# Reshaping a Nanobody Interface on a Helical HPt Domain

The target is an HPt domain-containing protein from Campylobacterales, possibly one domain of a longer chain. HPt domains are helical proteins that relay phosphoryl groups in bacterial signalling. The binder is a nanobody of 114 residues, numbered sequentially along the chain.

Target sequence: MKKELPYFDRCFIEMKEMFNLPDDIFFELNDAFFDIAFQQIELLRTALLQKDMEQLILHSHTLKGSSASLRHLTISNLSSEIEDHAKANEPFDYATAIYTLSQNLATLRSQYMNWKPHRQSTHP

Starting binder sequence: QVQLVETGGGLVQPGGSLRLSCTASGFGYPPDYATWYRQAPGKQRELVAVILIEFGRTNYTDSVRGRFTISRDNTKNMVYLQMNSLKPEDTAVYYCNVNLDESWGQGTQVTVSS

Structure prediction before any mutation:
Amino acid sequence: MKKELPYFDRCFIEMKEMFNLPDDIFFELNDAFFDIAFQQIELLRTALLQKDMEQLILHSHTLKGSSASLRHLTISNLSSEIEDHAKANEPFDYATAIYTLSQNLATLRSQYMNWKPHRQSTHP
Amino acid sequence: QVQLVETGGGLVQPGGSLRLSCTASGFGYPPDYATWYRQAPGKQRELVAVILIEFGRTNYTDSVRGRFTISRDNTKNMVYLQMNSLKPEDTAVYYCNVNLDESWGQGTQVTVSS
């Protein structure tokens, strides 16, 4: 069985190939992404409790864009699903969708936090 | 259809200054960050500066740190690169980019020569 590269190795290689993105900038952009993204999750939860569809749209849109720009497509696709249903004002299980988004984001951050020190120590 | 238009390039003497401007349109999202890249003849395009819009934080490559300043005007959707103390090594075509989009503009030529 062939071993695949860890997610952040693949992401880093892609960004280097497409944009010649320096290591420290890749780290800085992802650090900032996770700080903002967890704030957006809390804002989505608040918007749902208040039944505020405008805020659901706003915060899902923000997370969709920021994740897409860094090629975190699972996060972007989950955010897009929330945004699309909120815009259409359709019945949808927002609570489950926001929970799923939050869990995927937490897993992604854990992968990043484990990967980052290893990358820095083996590629100074 | 993202569109990026760079302006403000030109010929300057070493030690001189230029201010580059970038307009970006066609995004479905507000930008999270903007970058300036440059490409000298025969070299790979390289990042010069980045601004993280939410935090107002900036970063630069070492070769330009302290000489170049990236900034933006939210009211006009404009990104700028103020370039001071220019050196012949800064000669390149300069490109802006927003949110690391795969689309690139034509760029603007900066030539630093005595």

Structures and outcomes alike are computed, not measured: the effect of each sequence change is inferred from how a structure prediction model rates the interface.

The site combines a greasy helical surface (target L29, A32, I36, L70) with polar or charged neighbours (E28, H61, S66, S69) and a loop edge (F19, N20, L21, P22, R71). In the starting model, binder CDR1 lies along H61, S66, S69 and L70. CDR2 covers I25, E28, L29, A32 and I36, while CDR3 reaches M18, F19, L21, S69 and R71. Binder framework residues Y37, Q44, R45, L47 and W104 border the loop edge. Each step below is compared with the reference, the best design so far.

## Step 1: Y33→F

The substitution is Y33→F, in CDR1. Assessed for binding to the target, this variant is predicted to bind more strongly than the reference. Y33 packs against target L29 and L70 and hydrogen-bonds to S69. F33 gives up that hydrogen bond but keeps its ring on both leucines and also touches S69. A likely reason is that a ring without a hydroxyl suits this greasy patch better. F33 is carried forward.

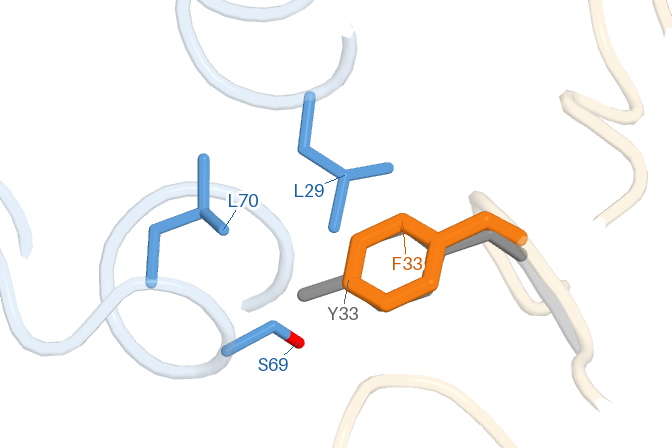
Y33→F near target L29, S69 and L70, with the old side chain gray, the new one orange and the target's residues blue. Throughout, dashed lines are the polar contacts of just the one model drawn; the text goes by what most predictions agree on, which may be fewer bonds.

## Step 2: D101→L

The substitution is D101→L, in CDR3. The predicted verdict is essentially unchanged binding. The aspartate makes only marginal contact with target F19, and so does the leucine, so swapping a charge for a greasy side chain has little to act on here. The backbone hydrogen bond from binder G28 to H61 disappears, without a visible cost. The reference keeps D101.

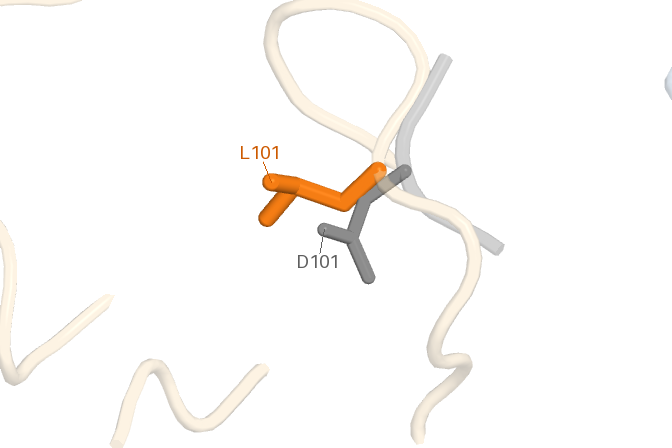
D101→L, with no target residue close enough to be drawn.

## Step 3: L52→R, N59→K and E102→Y

Two substitutions fall in CDR2, L52→R and N59→K, and one in CDR3, E102→Y. Relative to the reference, predicted binding deteriorates. L52 packs on target E28; R52 moves to A32, a poor partner for a charged side chain. K59 gains a salt bridge with D24 but loses N59's hydrogen bond to E28. Y102 touches M18, F19 and R71, yet gives up E102's salt bridge with R71. The three effects cannot be separated, and the reference stands.

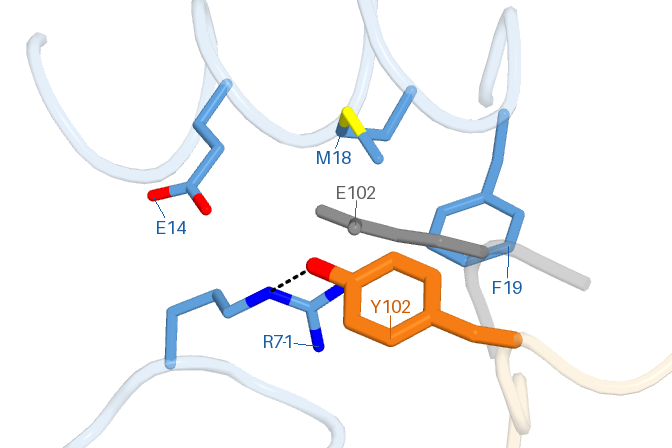
E102→Y near target E14, M18, F19 and R71.

## Step 4: N99→T

The substitution is N99→T, in CDR3. Should the binder carry it, its affinity for the target is predicted to fall sharply. N99 packs on target S69 and also hydrogen-bonds to it through its backbone. T99 keeps the backbone bond but loses the packing, and neighbouring L100 loses its own backbone bond to R71. The shorter side chain may simply reach S69 less well. N99 stays in the reference.

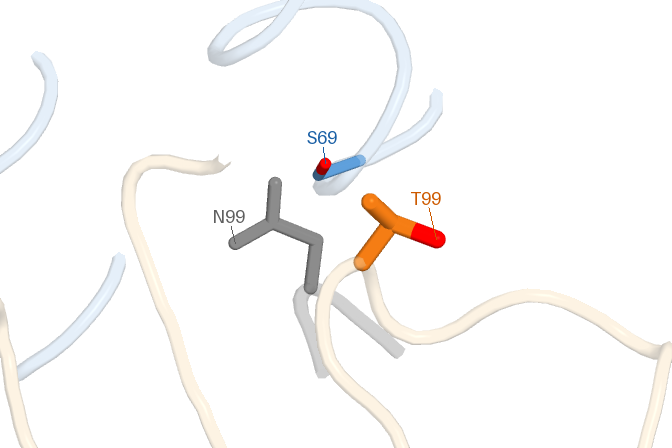
N99→T near target S69.

## Step 5: E54→R, L100→G and E102→Y

The substitutions are E54→R in CDR2, with L100→G and E102→Y in CDR3. Assessed for binding, the variant is predicted to bind far more weakly than the reference. In the reference, E54 packs on target I36, L100 fills a pocket of M15, F19 and L21, and E102 pairs with R71. The model no longer places the variant reliably, so its new contacts cannot be read. Glycine has no side chain to replace leucine's greasy contacts, a plausible contributor, though not an isolated one. The reference is unchanged.

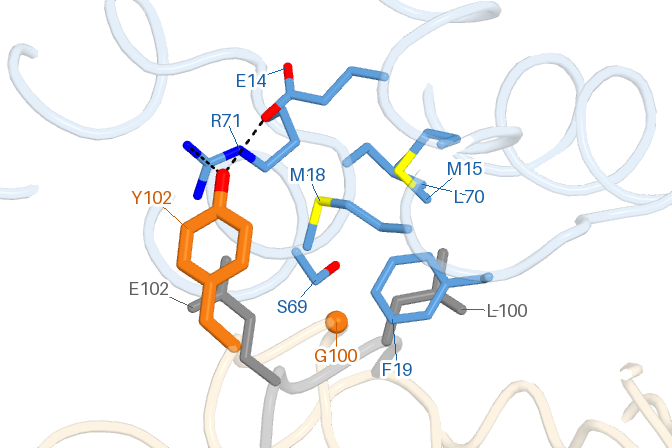
L100→G and E102→Y near target E14, M15, M18, F19, S69, L70 and R71.

## Step 6: N99→R and L100→I

Both substitutions, N99→R and L100→I, lie in CDR3. The predicted verdict is strongly reduced binding. N99 sits against target S69, and L100 against M15, F19 and L21. Again the variant has no dependable placement. Arginine is much larger than asparagine and charged, which may disturb the fit at S69; isoleucine is as greasy as leucine but differently shaped. Which change matters more is unresolved, and neither is kept.

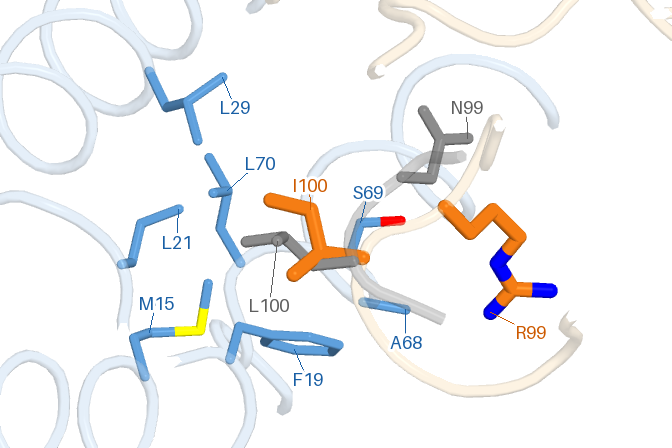
L100→I and N99→R near target M15, F19, L21, L29, A68, S69 and L70.

## Step 7: V50→P, E54→R and E102→D

The substitutions are V50→P and E54→R in CDR2 and E102→D in CDR3. Relative to the reference, predicted binding deteriorates badly. P50 still packs on target I25, and R54 still packs on I36. The clear loss is at position 102, where D102 holds neither M18 nor the salt bridge to R71. Aspartate has the right charge but is shorter, which may explain that loss. A new hydrogen bond from binder N59 to D24 does not compensate. The reference stays.

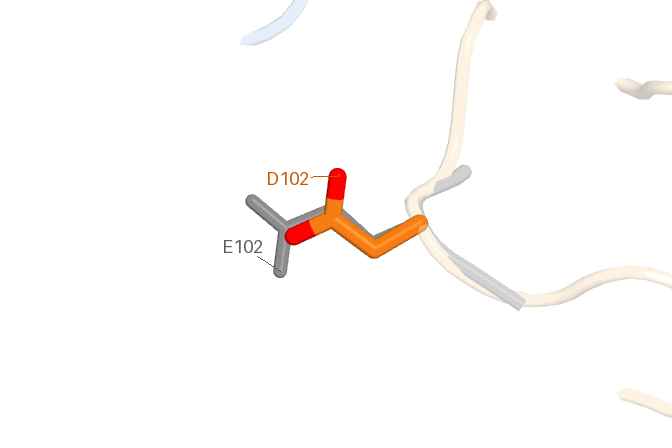
E102→D, with the old binder laid onto the new pose and no target residue close enough to be drawn.

## Step 8: G28→A and L100→H

The substitutions are G28→A in CDR1 and L100→H in CDR3. Should the binder carry both, its affinity for the target is predicted to fall sharply. G28 offers a backbone hydrogen bond to target H61, and L100 packs on M15, F19 and L21. The variant's pose is too uncertain to show what replaces them. Histidine is more polar than leucine, a likely mismatch with greasy surroundings, but the pair is not separated. The reference keeps G28 and L100.

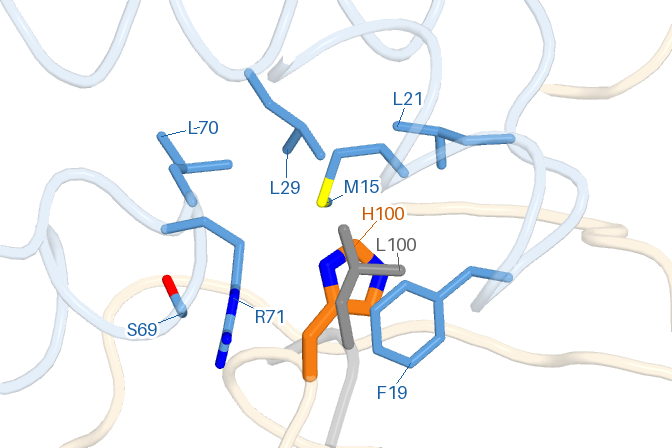
L100→H near target M15, F19, L21, L29, S69, L70 and R71.

## Step 9: G28→T

The substitution is G28→T, in CDR1. Assessed for binding, the variant is predicted to bind about as strongly as the reference. The contact with target H61 comes from the backbone, and T28 preserves it, so the added side chain probably matters little. Binder Y29 also gains contact with K64. With no clear gain, the reference retains G28.

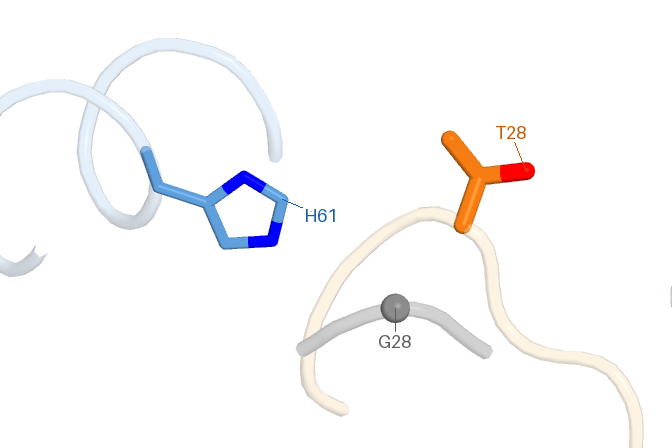
G28→T near target H61.

## Step 10: L100→V and E102→K

Both substitutions, L100→V and E102→K, lie in CDR3. The predicted verdict is strongly reduced binding. V100 still packs on target M15 and F19 but loses L21 and the backbone hydrogen bond to R71. K102 still touches M18, but its positive charge cannot form a salt bridge with the positively charged R71. Binder Y37 also loses its hydrogen bond to the backbone of F19. The two changes share the blame, and the reference stands.

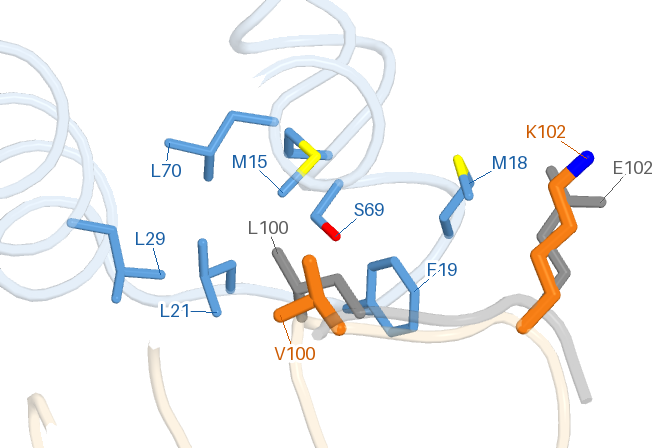
L100→V and E102→K near target M15, M18, F19, L21, L29, S69 and L70.

## Step 11: N99→H and L100→S

Both substitutions, N99→H and L100→S, lie in CDR3. Relative to the reference, predicted binding deteriorates badly. N99 had been packing on target S69, and L100 on M15, F19 and L21; the variant settles into no trustworthy pose. Serine is small and polar, so it probably cannot replace leucine's greasy contacts, though histidine at 99 may contribute. The reference is unchanged.

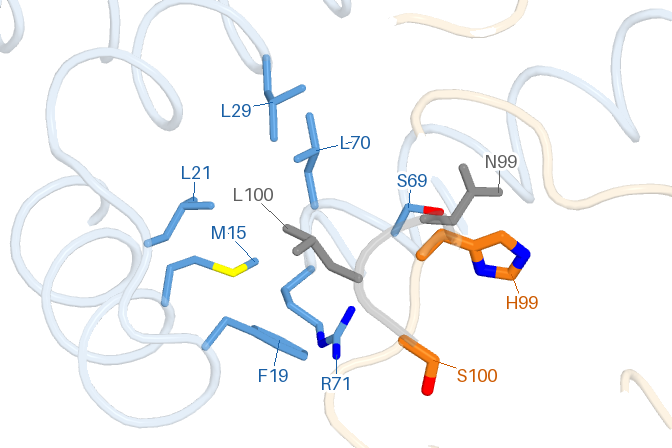
L100→S and N99→H, laid onto the earlier design's pose, near target M15, F19, L21, L29, S69, L70 and R71.

## Step 12: G28→T, D32→F and L52→I

The substitutions are G28→T and D32→F in CDR1 and L52→I in CDR2. Should the binder carry all three, its affinity for the target is predicted to rise. D32 touches only target S66, whereas F32 packs on A32, F33, I36, S66 and L70. I52 keeps E28 and adds L29 and A32. T28 loses the backbone bond to H61, and L100 loses M15. A greasy ring on a greasy helical surface is a plausible source of the gain, but the three are not tested apart. All are carried forward.

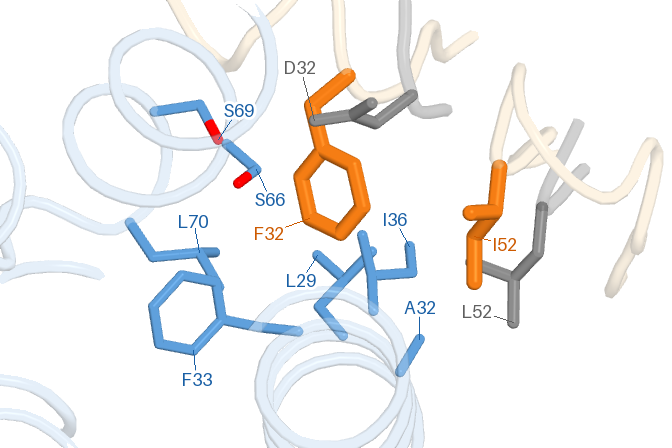
D32→F and L52→I near target L29, A32, F33, I36, S66, S69 and L70.

## Step 13: F32→Y and F55→L

The substitutions are F32→Y in CDR1 and F55→L in CDR2. The predicted verdict is essentially unchanged binding. Y32 keeps target F33, S66 and L70 and hydrogen-bonds to the backbone of L29 and F33, but no longer packs on A32 or I36. L55 packs on I36 as F55 did. New polar bonds may offset the lost greasy contact. The reference keeps both phenylalanines.

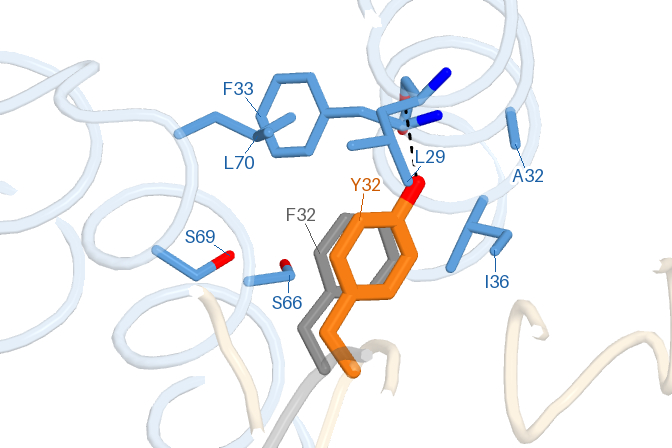
F32→Y near target L29, A32, F33, I36, S66, S69 and L70.

## Step 14: Y29→G and N99→D

The substitutions are Y29→G in CDR1 and N99→D in CDR3. Relative to the reference, predicted binding improves. Y29 packs on target A68; G29 instead makes a backbone hydrogen bond to H61, and T28 regains its own. D99 stays packed on S69, L100 again touches M15, and E102 again pairs with R71. Glycine's lack of a side chain may let the loop sit closer to H61, but credit cannot be divided. G29 and D99 join the reference.

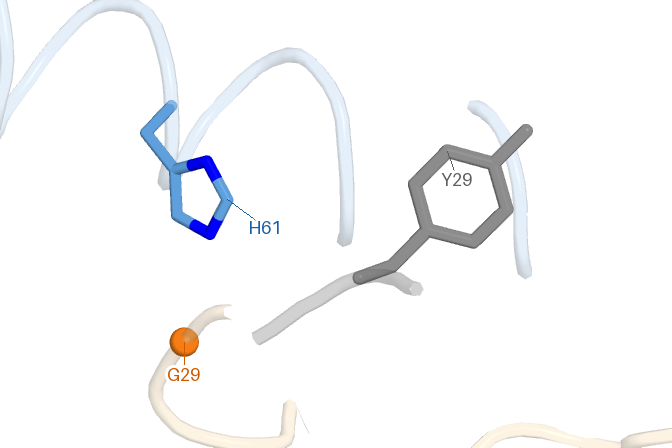
Y29→G near target H61, with the old binder laid onto the new pose.

## Step 15: E54→A and D99→G

The substitutions are E54→A in CDR2 and D99→G in CDR3. Assessed for binding, the variant is predicted to bind less strongly than the reference. A54 packs on target I36, which E54 only grazes, so that contact is not the evident problem. G99 has no side chain and hardly meets S69, a likelier weakness. The reference keeps E54 and D99.

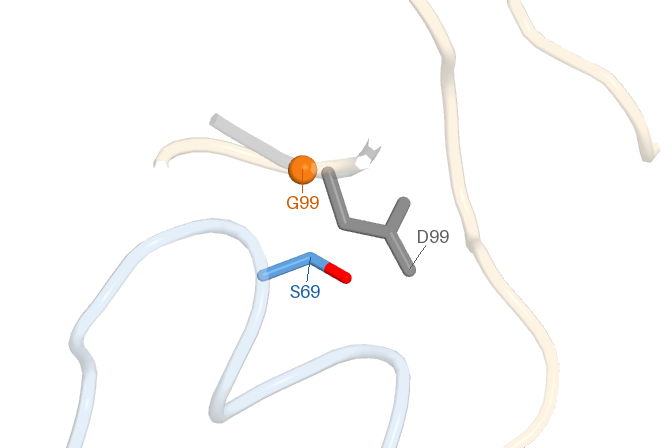
D99→G near target S69.

## Step 16: D99→L

The substitution is D99→L, in CDR3. Should the binder carry it, its affinity for the target is predicted to fall. L99 still packs on target S69, but the T28 backbone bond to H61 and the E102 salt bridge with R71 both vanish. A greasy side chain probably suits polar S69 less well than aspartate. D99 remains.

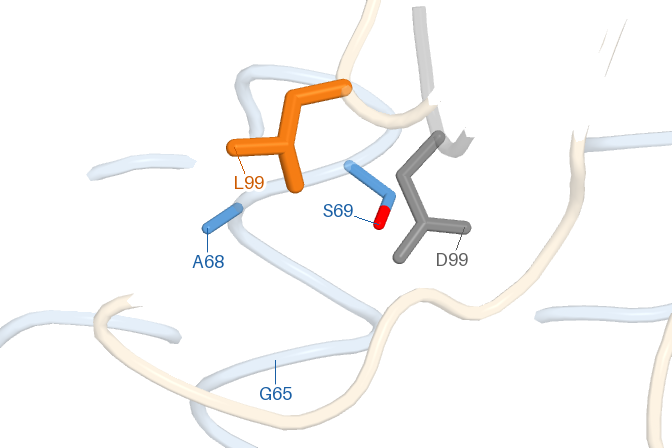
D99→L near target G65, A68 and S69.

## The final design

The best design is the reference from step 14, carrying T28, G29, F32, F33, I52 and D99. It is predicted to bind far more strongly than the starting binder.

Final binder sequence: QVQLVETGGGLVQPGGSLRLSCTASGFTGPPFFATWYRQAPGKQRELVAVIIIEFGRTNYTDSVRGRFTISRDNTKNMVYLQMNSLKPEDTAVYYCNVDLDESWGQGTQVTVSS

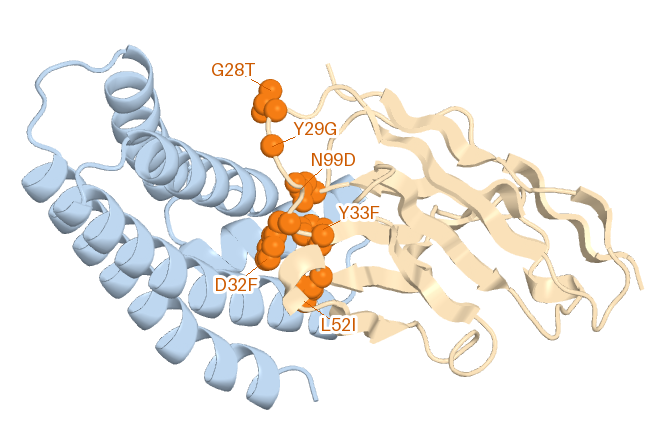
The whole final complex, with the target pale blue, the binder pale orange and the side chains that differ from the start as orange spheres.

## What this target wants from a binder

The predictions favor aromatic rings in CDR1 over the target's greasy helical surface. At position 33, phenylalanine alone improves on tyrosine. At 32, phenylalanine arrives in a favorable trio, and tyrosine does about as well alongside F55→L. Isoleucine at 52 belongs to the same trio, while arginine there appears only in a weaker one.

Position 99, facing S69, favors a compact polar side chain: asparagine serves, and aspartate appears in the best design. Threonine and leucine each weaken predicted binding on their own, so neither polarity nor contact with S69 is enough by itself.

Leucine at 100 is best left alone. Glycine, isoleucine, histidine, valine and serine all accompany large predicted losses, though always with other changes. Glutamate at 102 likewise deserves caution: tyrosine, aspartate and lysine all lose its salt bridge or its reliable placement, but none is tested alone. Near H61, backbone contact seems to matter more than side chains, since threonine at 28 is neutral by itself. Position 101 tolerates leucine and offers little leverage.